Scientist: The target is the nascent polypeptide-associated complex subunit alpha-like UBA domain-containing protein from Paramecium.

Target sequence: MNQKIVMRNEDREVEGHATEQPVEIQQDTIKLNEAHIDLIVKEFDVDRFQATRWLKKNEGDLQKTIKWVINN

Starting nanobody, numbered sequentially along the chain: EVQLVESGGGLVQPGGSLTLSCAASGFEFILYIMAWYRQAPGKKRELVAGIIFRATTEYADSVKGRFTISRDNAKNSVYLQMNSLRAEDTAVYYCAAAGITRGTFSGPPDYWGQGTLVTVSS

Modelled complex:
Amino acid sequence: MNQKIVMRNEDREVEGHATEQPVEIQQDTIKLNEAHIDLIVKEFDVDRFQATRWLKKNEGDLQKTIKWVINN
Amino acid sequence: EVQLVESGGGLVQPGGSLTLSCAASGFEFILYIMAWYRQAPGKKRELVAGIIFRATTEYADSVKGRFTISRDNAKNSVYLQMNSLRAEDTAVYYCAAAGITRGTFSGPPDYWGQGTLVTVSS
């Protein structure tokens, strides 16, 4: 159940110059950016479950999540 | 006002070492990816090294194993340790910052310092 929450993106790079895979918000739920999850896992030394919980708590917003984590 | 102030540049012999420092102010430092770029005469400005929050780093192939980027989030500072310097490392070195939501070092930074000159010459 929880694994599907983080896996909904099709990750496709364009011609190798720039990669723009914006976060898509599906209706009333927050579609999480895999790169943001990976960043939190690596930078804050937590597993993907915890990183996902933190992002969902903060509306999928990476800056808000980082500020929240540092203040708690 | 955002400020990025580089220091530590100078003249050094090949094989020598220098440490560059960049003091940042005017923005929430922890929410920014920090990087060093350089521009040699007649060349495009290129990424030398980047660091996200504390752990994820990236280096240009030409400097791997010789240069080390680090940051001190408590001092709002980023550093570039340059070892085994070569003549081709001669350039103006720029401190740069980009919003952390970018997640990568691709594309132009949001803020630049004024640069510090590094000259490697015998």

All structures and binding outcomes discussed here are computed, not measured.

What happens with the binder mutations Ile52 to Leu, Phe53 to Lys, Thr56 to Arg and Thr101 to Gln?

Colleague: A predicted loss, with no reliable pose. In the starting design, CDR2's Phe53 lies against the target's Glu43, Phe44 and Ile70, and Thr56 against its Lys42. Lysine may suit that largely greasy patch poorly, and arginine may repel Lys42, but neither mutation is isolated.

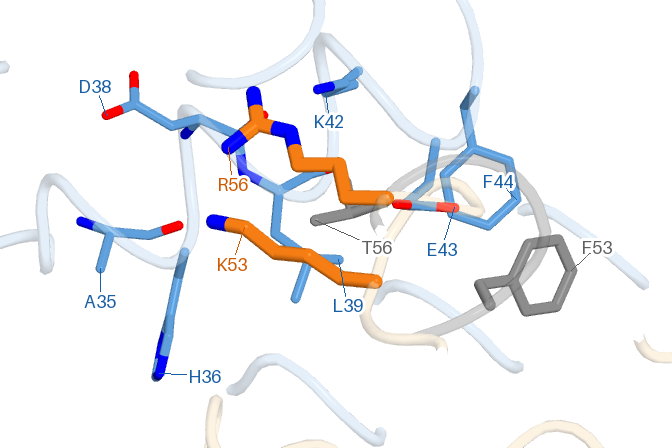
Phe53 to Lys and Thr56 to Arg on the earlier pose, with old side chains gray, new ones orange and target residues, including Lys42, Glu43 and Phe44, blue. Only one of the repeated predictions is pictured each time, with dashes for its possible hydrogen bonds; the text counts only contacts that most of the models share.

Scientist: How about Ile52 to Leu, Ala55 to Arg, Ile100 to Leu and Gly103 to Asn?

Colleague: The prediction is about level, so the starting design remains the incumbent. In CDR3, Leu100 reaches the target's Leu39 and Leu62 as well as Ile66. However, binder residue 52 leaves Leu39 and binder Leu31 leaves Ile66, so the changes may offset each other.

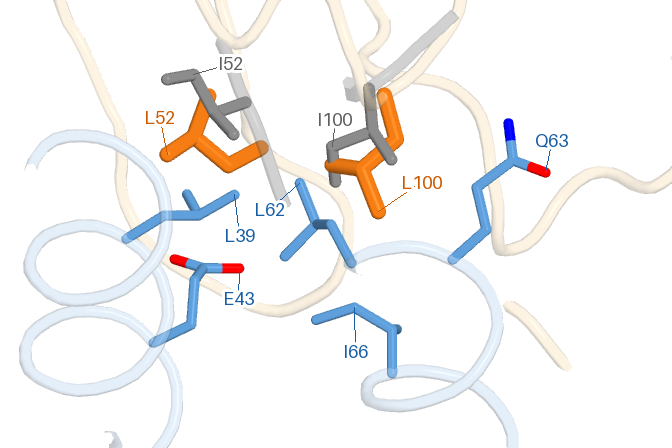
Ile100 to Leu and Ile52 to Leu, with target Leu39, Glu43, Leu62 and Ile66.

Scientist: And Leu31 to Val, Arg54 to His, Thr56 to Trp and Ile100 to Thr?

Colleague: That gives a predicted loss, and the binder's placement is uncertain. Leu31 and Ile100 both cover the target's Ile66 in the incumbent. Shortening one and making the other polar could weaken that hydrophobic cover.

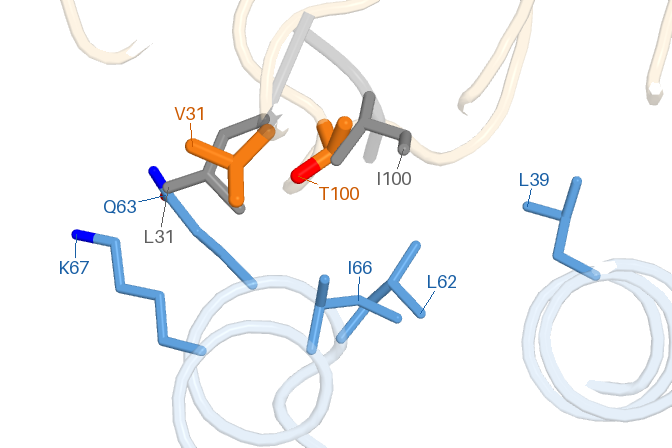
Leu31 to Val and Ile100 to Thr, near target Gln63, Ile66 and Lys67.

Scientist: What about just Arg54 to Asn and Thr56 to Gln?

Colleague: The pair brings a predicted loss. Both original residues hydrogen-bond to the target's Glu43 through backbone and side chain. Amides can hydrogen-bond too, so their reach may be unsuitable, though there is no dependable pose to check.

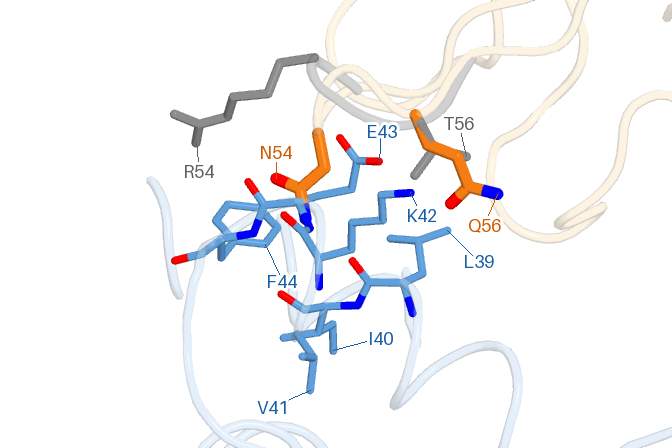
Arg54 to Asn and Thr56 to Gln on the earlier pose, beside target Lys42 and Glu43.

Scientist: Take Glu28 to Asp, Thr56 to Gly, Arg102 to Thr and Gly107 to Trp.

Colleague: Another predicted loss, without a settled pose. Aspartate keeps the charge that Glu28 pairs with the target's Lys67, but glycine lacks the hydroxyl that Thr56 offers its Glu43. Binder residues 102 and 107 had no consistent contacts, though they could affect loop shape.

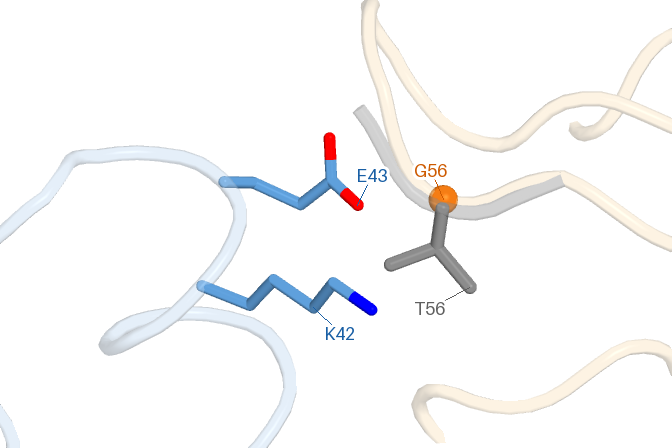
Thr56 to Gly on the earlier pose, with target Lys42 and Glu43.

Scientist: How do Ile52 to Thr and Phe53 to Ile fare?

Colleague: They produce a predicted loss and an unresolved pose. Ile52 rests on the target's Leu39 and Glu43, next to the patch under Phe53. Shrinking both while adding a hydroxyl may leave too little hydrophobic surface.

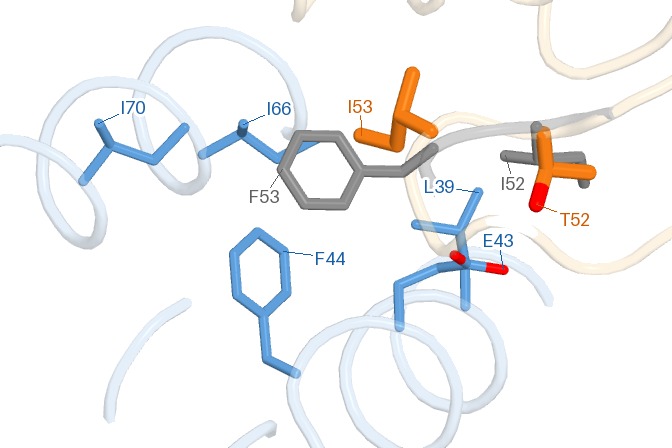
Phe53 to Ile and Ile52 to Thr on the earlier pose, with target Leu39, Phe44 and Ile70.

Scientist: What of Leu31 to Thr, Arg54 to Tyr, Ala55 to Tyr and Thr101 to Ser?

Colleague: Predicted binding hardly moves, and the incumbent stays. Both tyrosines keep the backbone hydrogen bonds to the target's Glu43, which may explain why such different side chains are tolerated. Thr31 gives up target Ile66 and Ser101 only grazes His36 and Gln63, while binder Ile100 picks up Gln63.

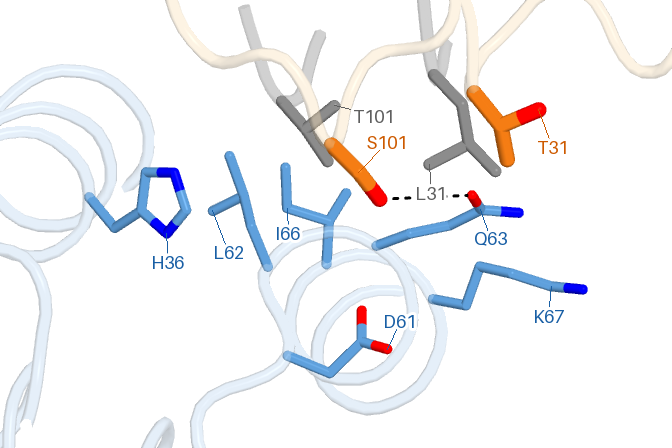
Leu31 to Thr and Thr101 to Ser, with target His36, Gln63, Ile66 and Lys67.

Scientist: And Phe53 to Ile, Arg54 to Tyr, Ala55 to Ile and Ile100 to Leu?

Colleague: Roughly a predicted tie, so nothing is carried forward. The mutations make the stretch facing the target's Glu43 less polar and keep binder position 100 aliphatic. The pose is too uncertain for contacts to explain the result.

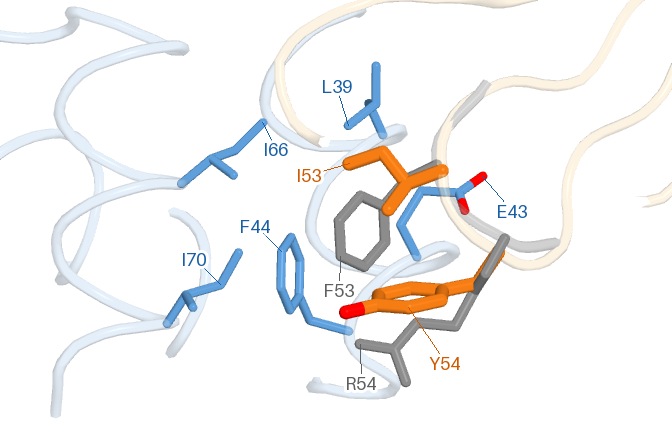
Phe53 to Ile and Arg54 to Tyr on the earlier pose, near target Glu43, Phe44 and Ile70.

Scientist: What do Ile52 to Val and Gly103 to Leu do?

Colleague: They give a large predicted gain, and this variant becomes the incumbent. Val52 still meets the target's Leu39 and Glu43. Where Gly103 only brushed Leu39, Leu103 leans on the target's His36. The binder's Ile100 also reaches Leu39, and its Phe53 adds a backbone hydrogen bond to Glu43. Leucine may supply missing surface while valine lets CDR2 settle, but their effects cannot be separated.

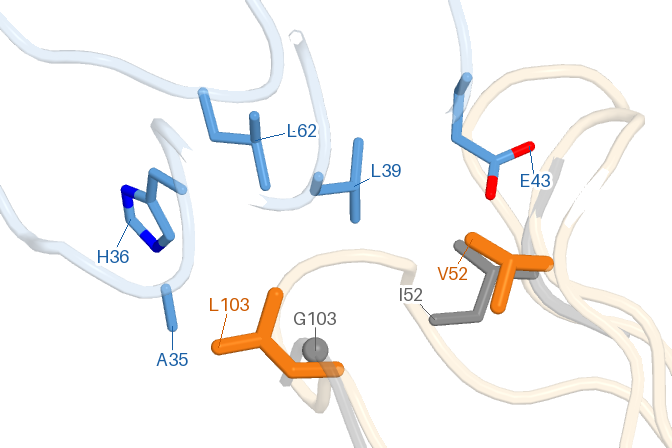
Ile52 to Val and Gly103 to Leu, with target His36, Leu39 and Glu43.

Scientist: From there, what about Thr56 to Gly and Thr101 to Ser?

Colleague: The result is a predicted loss. Gly56 keeps the backbone hydrogen bond to the target's Glu43 but forfeits the side-chain one. Ser101 merely skims target Gln63, where threonine sat against it. Either change could matter.

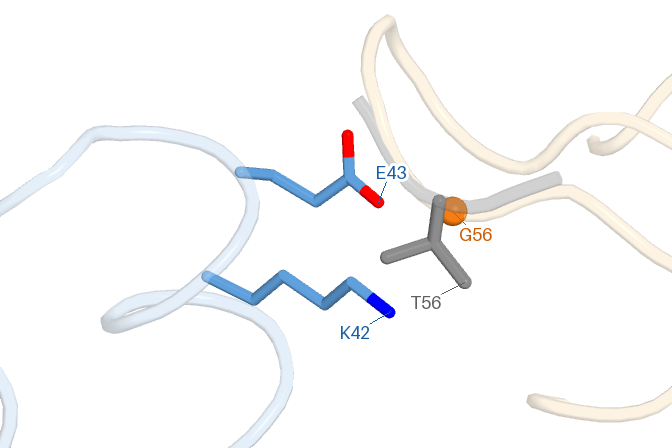
Thr56 to Gly, beside target Lys42 and Glu43.

Scientist: Consider Ile30 to Leu, Val52 to Tyr, Thr56 to Pro and Leu103 to Thr.

Colleague: A large predicted loss follows, with no trustworthy pose. Proline has neither a backbone NH nor a hydroxyl to donate to the target's Glu43. Tyrosine may also crowd Val52's spot by target Leu39, and threonine offers His36 less surface than leucine.

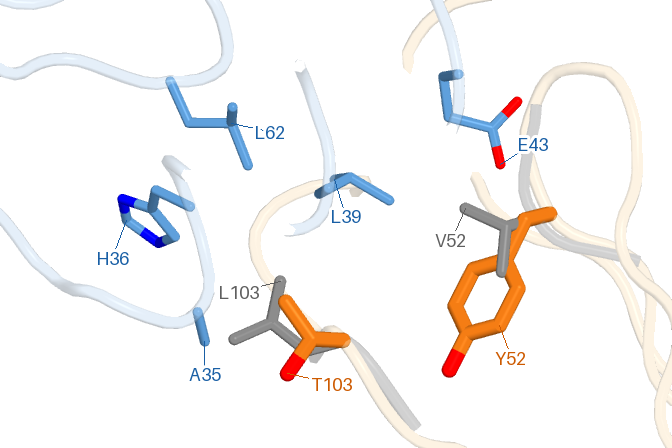
Val52 to Tyr and Leu103 to Thr, with target His36, Leu39 and Glu43.

Scientist: How about Phe53 to Ile with Thr104 to Ser?

Colleague: That is a predicted gain, and both mutations join the incumbent. The pose shifts, with Ile53 keeping the target's Glu43 and Phe44 but trading Ile70 for Ile66. Binder Arg54 now lies against Glu43 and Phe44, and Ile100 reaches target Leu62. Residue 104 has no stable contact before or after. Ile53 appeared earlier without a gain, so its value probably depends on its neighbors.

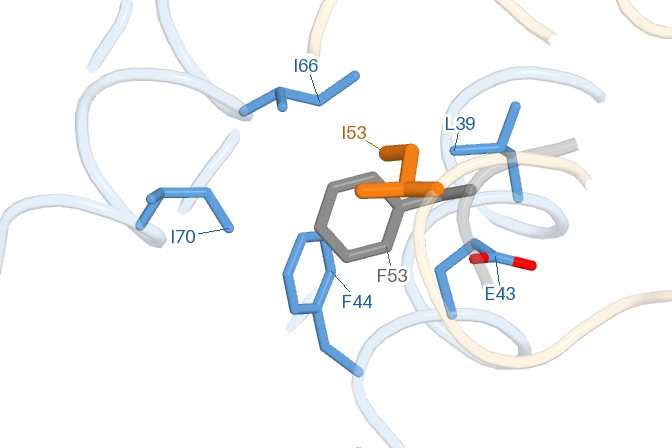
Phe53 to Ile, among target Glu43, Phe44, Ile66 and Ile70.

Scientist: And Glu28 to Asp, Arg54 to Phe, Gly99 to Asp and Arg102 to Ala?

Colleague: A predicted gain makes this the incumbent. In a shifted pose, Phe54 lacks arginine's side-chain hydrogen bond to the target's Glu43 backbone but extends to Ile70, and it stays on Phe44 as binder Ile53 moves off. Asp28 preserves the salt bridge to target Lys67, Asp99 adds a hydrogen bond to target Gln63, and residue 102 still has no steady partner. A ring plausibly suits that hydrophobic patch, though the credit belongs to the set.

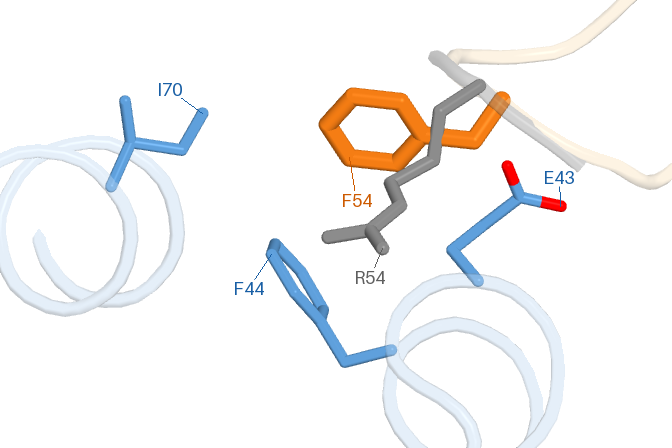
Arg54 to Phe, with target Glu43, Phe44 and Ile70.

Scientist: What comes of Thr56 to Ser and Gly107 to Ala?

Colleague: Essentially no predicted change, so neither is kept. Serine makes the same hydrogen bonds to the target's Glu43, suggesting that threonine's methyl is dispensable. Ala107, like the glycine, makes no lasting contact.

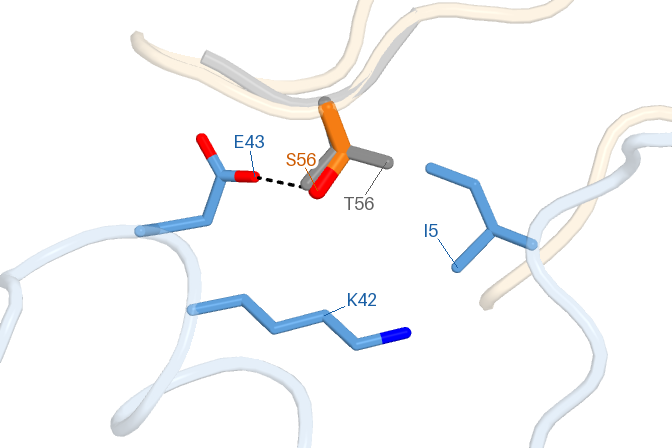
Thr56 to Ser, with the old binder on the new pose, near target Ile5, Lys42 and Glu43.

Scientist: Suppose we take Leu31 to Phe, Val52 to Ile, Ile53 to Arg and Leu103 to Met.

Colleague: The predicted loss is large, and no clear pose emerges. Arginine puts a charge where Ile53 meets the target's Ile66, which is probably costly. Extra bulk at binder positions 31 and 52 might also spoil the fit against the helices.

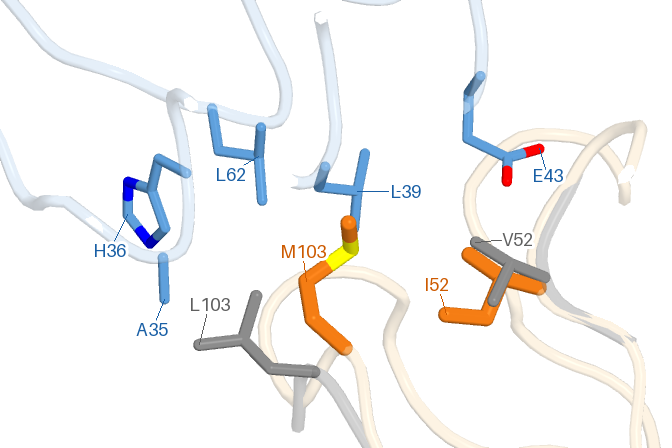
Leu103 to Met and Val52 to Ile on the earlier pose, with target His36, Leu39 and Glu43.

Scientist: What about Asp28 to Asn, Thr56 to Val, Ile100 to Met and Leu103 to Pro?

Colleague: This too is a large predicted loss with a doubtful pose. Asparagine removes the charge facing the target's Lys67, and valine the hydroxyl facing its Glu43. Proline could distort CDR3 near target His36, while methionine reshapes the contact with Leu39, Leu62 and Ile66. Any of these may contribute.

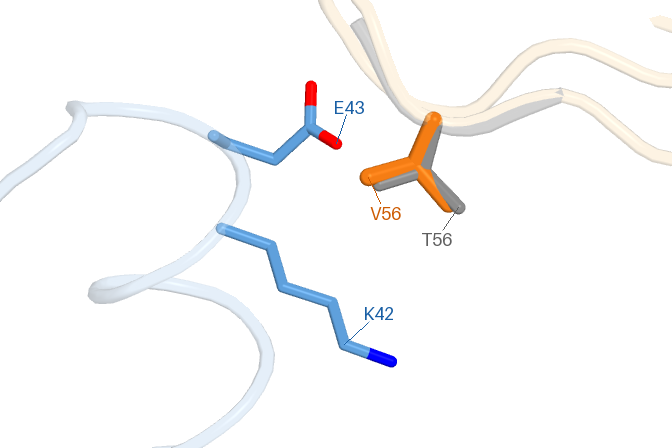
Thr56 to Val on the earlier pose, beside target Lys42 and Glu43.

Scientist: And Thr56 to Ser, Ala98 to Ile, Ala102 to Leu and Ser106 to Tyr?

Colleague: Together they yield a predicted gain and enter the incumbent. Ser56 retains the bonds to the target's Glu43, and the mutated CDR3 positions still make no steady contact. As the pose shifts, binder Ile30 gains target Lys67 and Ile53 regains Phe44. Meanwhile Asp99 loses its bond to target Gln63, Phe54 its packing against Glu43, and Ile100 its contact with Leu62. The contacts don't clearly explain the gain, though an indirect effect on CDR3's shape is possible.

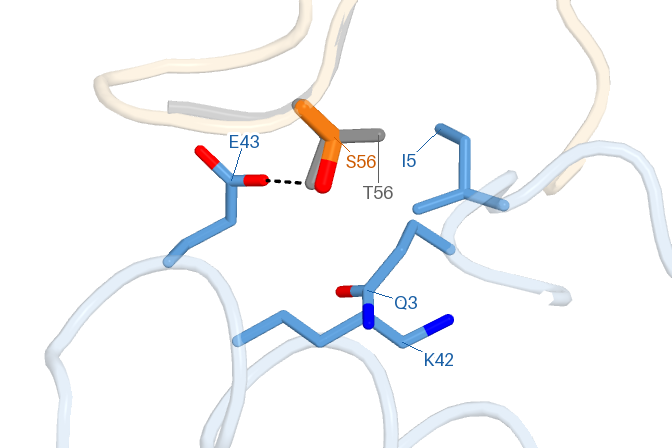
Thr56 to Ser, with the old binder on the new pose, near target Gln3, Ile5, Lys42 and Glu43.

Scientist: Which design is best overall?

Colleague: That variant, which has a confidently modelled interface and a large predicted gain over the start. It carries Asp28, Val52, Ile53, Phe54, Ser56, Ile98, Asp99, Leu102, Leu103, Ser104 and Tyr106.

Its sequence: EVQLVESGGGLVQPGGSLTLSCAASGFDFILYIMAWYRQAPGKKRELVAGIVIFASTEYADSVKGRFTISRDNAKNSVYLQMNSLRAEDTAVYYCAAIDITLLSFYGPPDYWGQGTLVTVSS

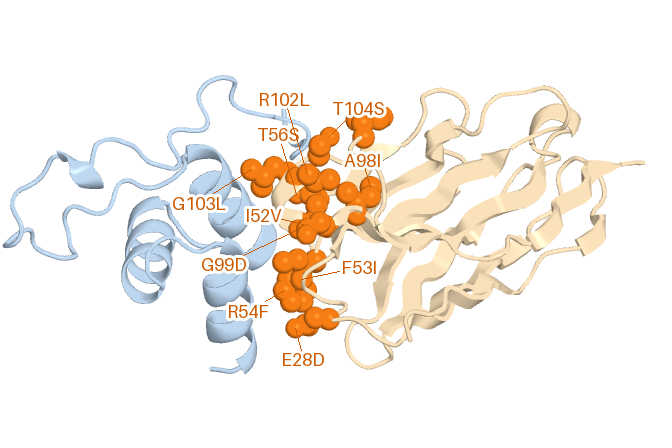
The whole final complex, with the target pale blue, the binder pale orange and side chains that differ from the start as orange spheres.

Scientist: So what does this target want from a binder?

Colleague: The predictions favor a CDR2 whose backbone, from 53 to 56, hydrogen-bonds to the target's Glu43, helped by serine or threonine at 56. Around that anchor they favor compact valine at 52 and hydrophobic residues at 53 and 54 to cover the target's Phe44, Ile66 and Ile70.

In CDR1, they favor an acid at 28 for target Lys67, with aliphatic residues at 30 and 31 along the same helix. In CDR3, the preference is an aliphatic residue at 100 for target Leu39 and Ile66, threonine at 101 for Gln63, and leucine at 103 for His36.

They disfavor variants with a positive charge at 53, a polar or aromatic residue at 52, no hydroxyl at 56, or proline at 103. Because the mutations always came in groups, each of these preferences is an inference.